Interviewer: How does a small protein grip exposed strands where greasy side chains lie among charged ones? That is the problem on this bacterial RusA family crossover junction endodeoxyribonuclease.

The target is: MTYICQEIKGVPYSKHKRRGKVTAPAEWTQKIIDQTKDLPRVKEACVLNITFLLPPDKFPTDFPYGPDLDNLLKRFLDALNRTIFSETSGKDSCIVSLNVMKTKVESESVAGALLEVLPVSIT

The starting binder is: QLPRIKEVELDAEFKGETYYVRLAFNEDNDSMFIRELYTSKGERLYNFYDSKFREIVREKAKELLQ

Designer: It has to match both kinds of chemistry. All structures and binding outcomes here are computed, not measured.

Interviewer: Take R to F at position 4, S to Y at position 51 and R to K at position 54.

Designer: Loop residue R4 has no steady contact. In the helix, S51 hydrogen-bonds to target E106, while R54 meets target E7 and L114. The calculation strongly disfavors this candidate and finds no reliable placement. Tyrosine may crowd E106.

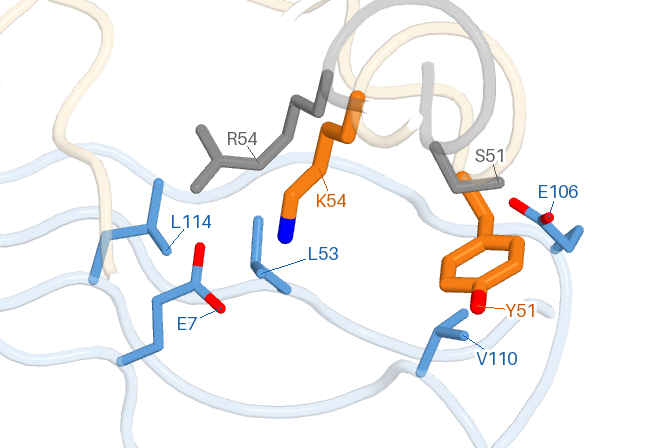
Binder S51Y and R54K near target E7, E106 and L114, with old side chains gray, new ones orange and target residues blue. These views use one predicted model apiece and draw its polar contacts as dashes; the text goes by what most predictions agree on, which may be fewer bonds.

Interviewer: What about N to Q at position 26, D to N at position 30 and F to L at position 33?

Designer: On the binder's strands, N26 hydrogen-bonds to the target's C5 backbone, D30 grazes E7, and F33 lies against N49, L114, L115 and E116. It is a predicted loss. Q26 drops the hydrogen bond and L33 leaves target N49 and L115; either could matter.

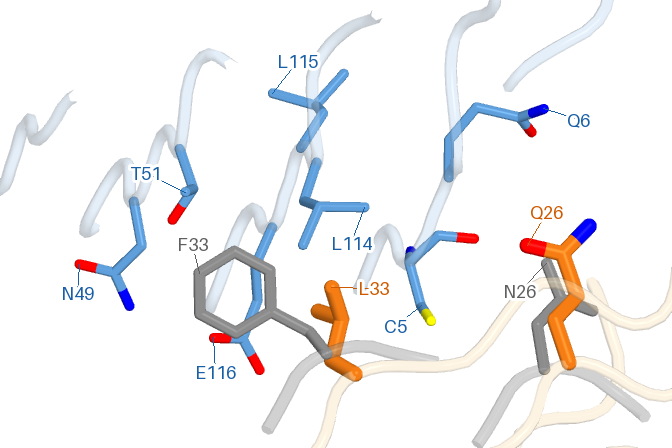
Binder F33L and N26Q near target C5, N49 and L114.

Interviewer: And I to L at position 5, M to V at position 32 and S to P at position 51?

Designer: First-strand I5 rests on target Y3 and C5, third-strand M32 bonds through its backbone to E7, and S51 holds E106. A large predicted loss follows, without convincing docking. Proline lacks serine's hydroxyl and backbone NH, a plausible cause.

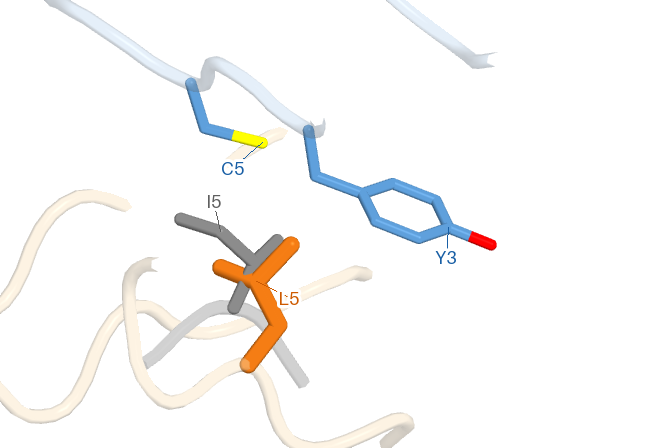
Binder I5L beside target Y3 and C5.

Interviewer: Consider N to F at position 47 and A to V at position 61.

Designer: Loop residue N47 hydrogen-bonds to target T103; helical A61 is off the interface. The pair is disfavored. F47 only brushes T103, apparently giving up a bond for little packing.

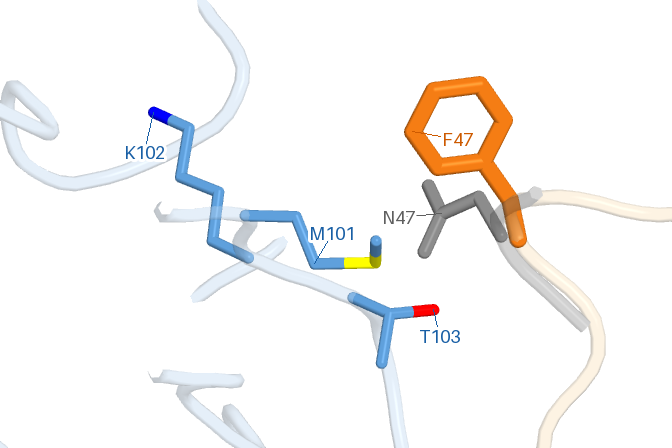
Binder N47F near target M101, K102 and T103.

Interviewer: How about A to E at position 24 and F to Y at position 33?

Designer: Second-strand A24 skims target C5 and E116, and F33 covers the L114 patch. The predicted loss is large, with no trustworthy pose. Glutamate might repel E116, or the added hydroxyl might be awkward to bury.

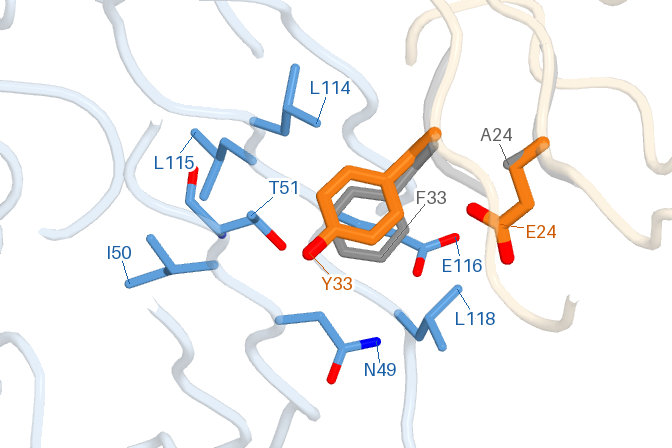
Binder F33Y and A24E, overlaid on the earlier pose, near target L114 and E116.

Interviewer: Suppose A to R at position 24, with N to H at position 29?

Designer: A24 sits by target E116, and loop residue N29 hydrogen-bonds to Q6. This is heavily disfavored, leaving the placement uncertain. With either charge at 24 faring badly, space may be tight, though both came with other mutations.

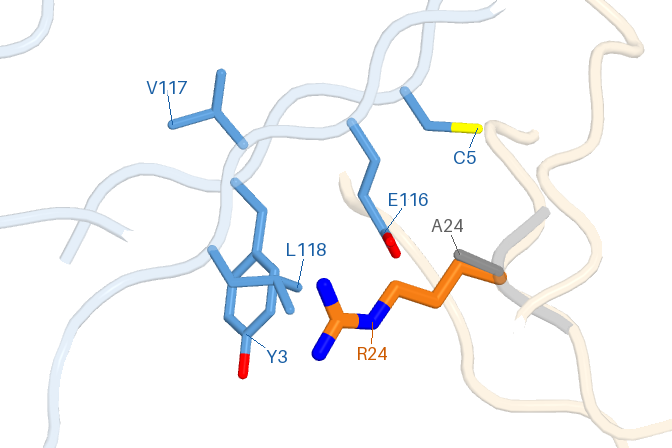
Binder A24R, overlaid on the earlier pose, near target C5 and E116.

Interviewer: What of M to L at position 32 and N to P at position 47?

Designer: They bond to target E7 and T103, respectively. The calculation disfavors the pair. L32 keeps its bond, and P47 bonds to T103 through its backbone and touches target M101. Binder R35, Y49 and R54 each shed some packing, perhaps outweighing that.

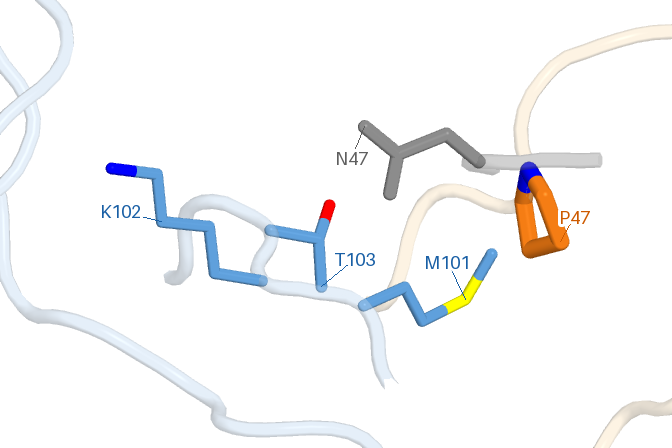
Binder N47P near target M101 and T103.

Interviewer: Take S to A at position 31 and S to T at position 51.

Designer: Third-strand S31 hydrogen-bonds to the target's E7 backbone, and S51 bonds to E106 through both backbone and side chain. The result is a predicted loss. A31 still packs but loses its bond, and T51 loses the backbone bond, suggesting these serines supply more than small size.

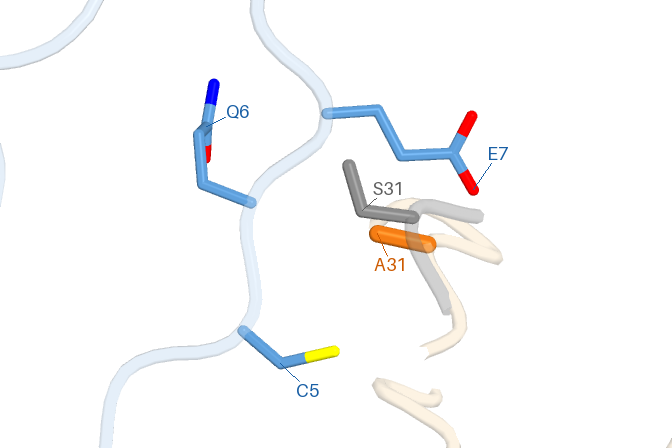
Binder S31A against target C5, Q6 and E7.

Interviewer: And M to N at position 32 with Y to D at position 49?

Designer: M32 bonds to target E7, while loop residue Y49 lies across L53, T103 and V105. They are strongly disfavored, and no dependable complex emerges. Aspartate probably suits that largely nonpolar patch poorly.

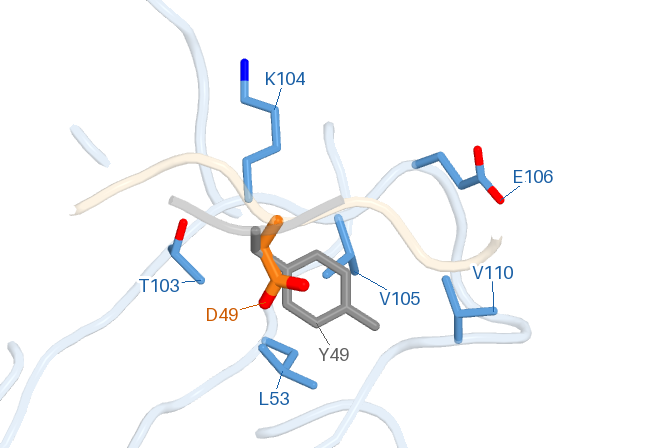
Binder Y49D near target L53, T103 and V105.

Interviewer: How about L to P at position 2 and L to I at position 37?

Designer: Neither the N-terminal L2 nor third-strand L37 steadily touches the target. This is a large predicted gain, and it becomes the incumbent. The new residues stay off the interface, but binder Y46 now packs on target M101 and bonds through its backbone to T103. Binder Y49 trades V105 for T51, and R54 loses its E7 salt bridge. A subtle reshaping of the binder may be responsible.

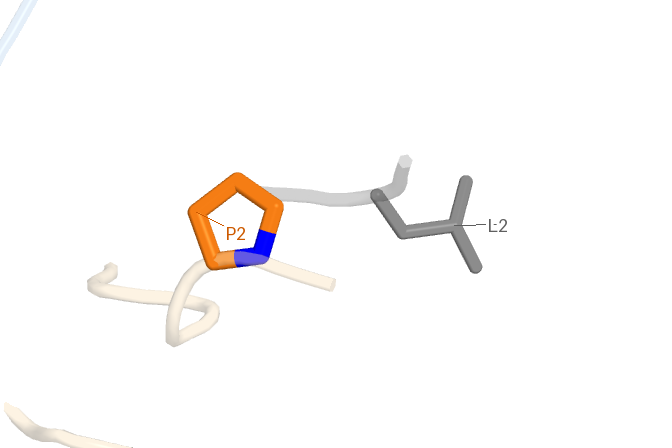
Binder L2P, with the old binder overlaid on the new pose and no target residue close enough to draw.

Interviewer: On that incumbent, what about A to Y at position 24 and M to Y at position 32?

Designer: A24 grazes target C5 and E116; M32 has its E7 bond. The calculation sharply disfavors them. The binder docks differently, with Y24 on target L114 and Y32 out of contact, so the rings may not fit the previous arrangement.

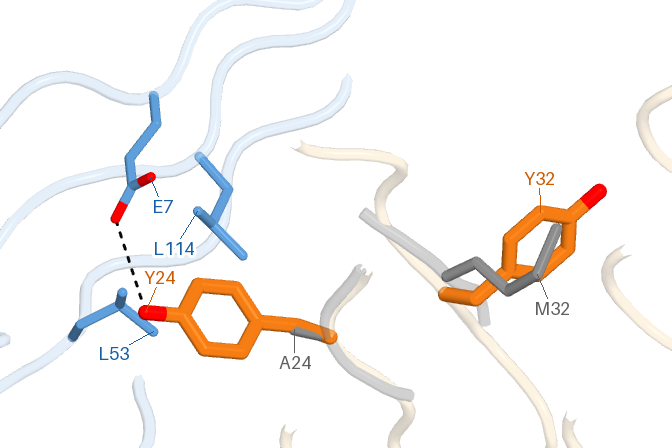
Binder A24Y and M32Y near target E7, L53 and L114, with the old binder overlaid on the new pose.

Interviewer: Consider A to L at position 24, N to F at position 26 and F to N at position 33.

Designer: A24 and N26 border target C5, and F33's patch now includes I50 and T51. A large predicted loss results, with no credible docking. Removing both a hydrogen-bonding amide and a well-packed ring could explain it.

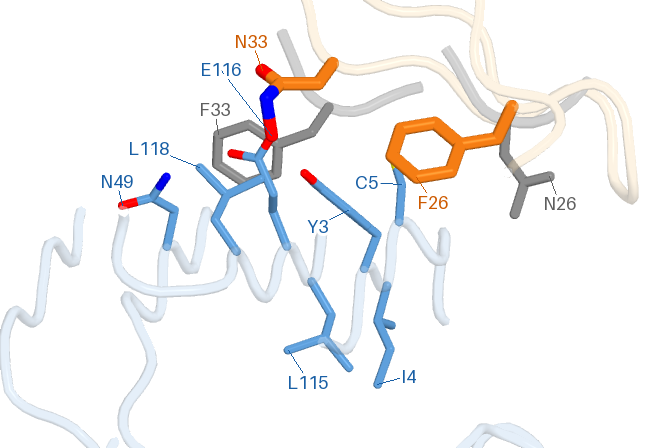
Binder F33N and N26F near target C5, N49 and E116.

Interviewer: And N to L at position 26 with F to L at position 33?

Designer: N26 bonds to the target's C5 backbone, and F33 spans the patch around L114. The pair is strongly disfavored, its pose unresolved. Leucine can neither make that bond nor match the ring's breadth, so greasiness alone seems insufficient.

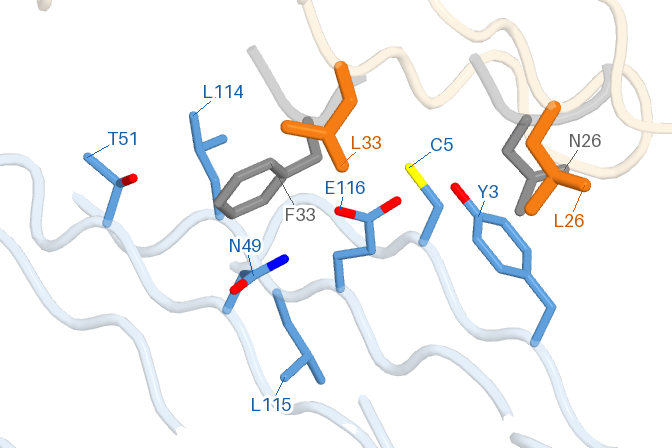
Binder F33L and N26L near target C5, N49 and L114.

Interviewer: Take K to D at position 41, N to F at position 47 and D to H at position 50.

Designer: All are in loops. K41 has no steady contact, N47 bonds to target T103, and D50 lies near the like-charged E106. The calculation favors this candidate, making it the incumbent. D41 stays away, F47 packs on target F59 and T103, and H50 skims V105 and E106. Aromatic packing and reduced repulsion may both help. F47 appeared in an earlier predicted loss, so its surroundings seem to matter.

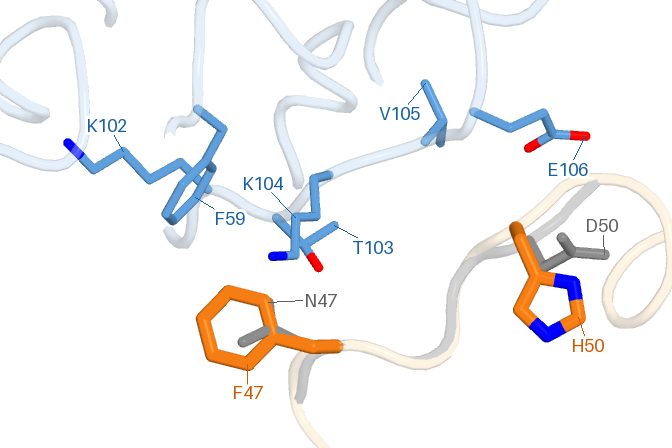
Binder N47F and D50H near target F59, T103 and E106.

Interviewer: What of I to M at position 5, R to K at position 35 and Y to L at position 46?

Designer: I5 contacts target Y3, I4 and C5, third-strand R35 pairs with E116, and loop residue Y46 meets M101 and T103. They bring a predicted loss. Those contacts all survive, although binder R54 loses a bond to the target's V110 backbone. The cause is unclear.

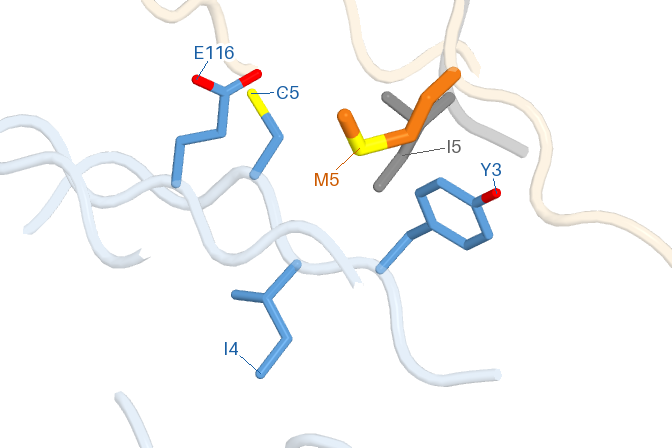
Binder I5M against target Y3, I4 and C5.

Interviewer: Suppose Y to S at position 46 and F to L at position 47?

Designer: Y46 holds target M101 and T103, and F47 rests on F59 and T103. The predicted loss is large. S46 hardly reaches M101 and loses its backbone bond, while L47 shifts to M101. The loop probably needs more bulk to stay seated.

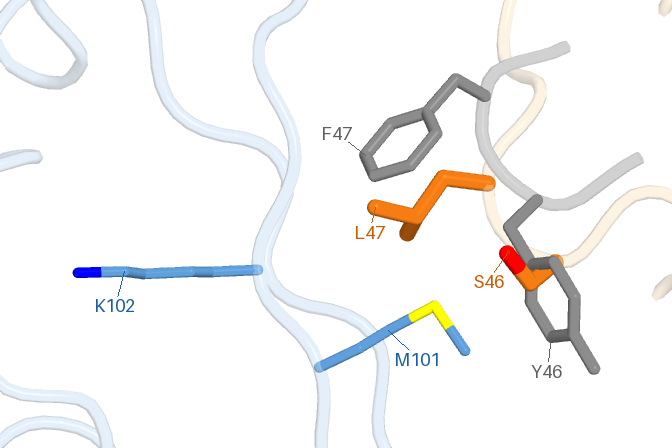
Binder F47L and Y46S near target M101 and K102, with the old binder overlaid on the new pose.

Interviewer: And F to V at position 33 with F to I at position 47?

Designer: F33 covers the target's L114 patch, and F47 meets F59 and T103. This is heavily disfavored. V33 reaches only target C5 and E116, I47 makes glancing contacts, and binder Y46 lets go. Smaller branched side chains apparently cannot replace both rings.

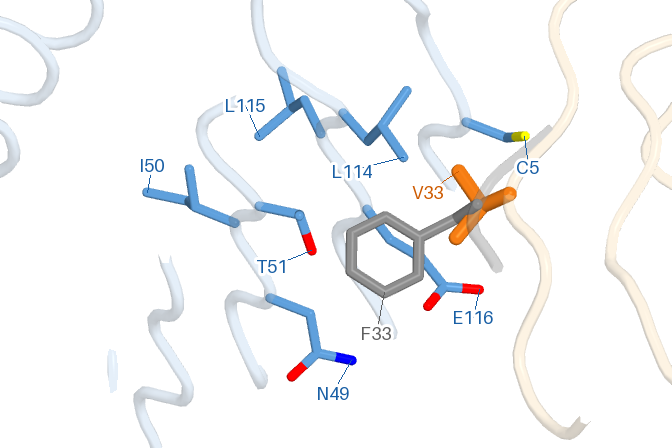
Binder F33V near target C5, L114 and E116.

Interviewer: Which design comes out best overall?

Designer: The incumbent carrying P2, I37, D41, F47 and H50, a large predicted gain over the start, with a confidently modelled interface.

Its sequence is: QPPRIKEVELDAEFKGETYYVRLAFNEDNDSMFIREIYTSDGERLYFFYHSKFREIVREKAKELLQ

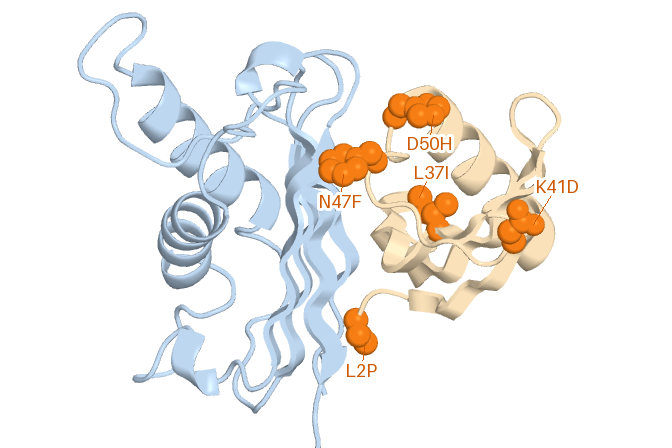
The final complex, with the target pale blue, the binder pale orange and side chains that differ from the start as orange spheres.

Interviewer: What does this target want from a binder?

Designer: The predictions favor broad nonpolar side chains: binder F33 over target N49 and L114 to E116, Y46 on M101, F47 on F59 and T103, Y49 across T51 and L53, and I5 by Y3. Around them, they favor hydrogen bonds from binder N26, N29, S31 and the M32 backbone to target C5 through E7, and from S51 to E106. Binder R35 and R58 complement target E116 and E7.

They disfavor candidates that enlarge binder A24, replace N26, F33 or S51, put an acid at 49, or shrink F47 along with another ring. Since mutations come in groups, these preferences remain inferences for any single position.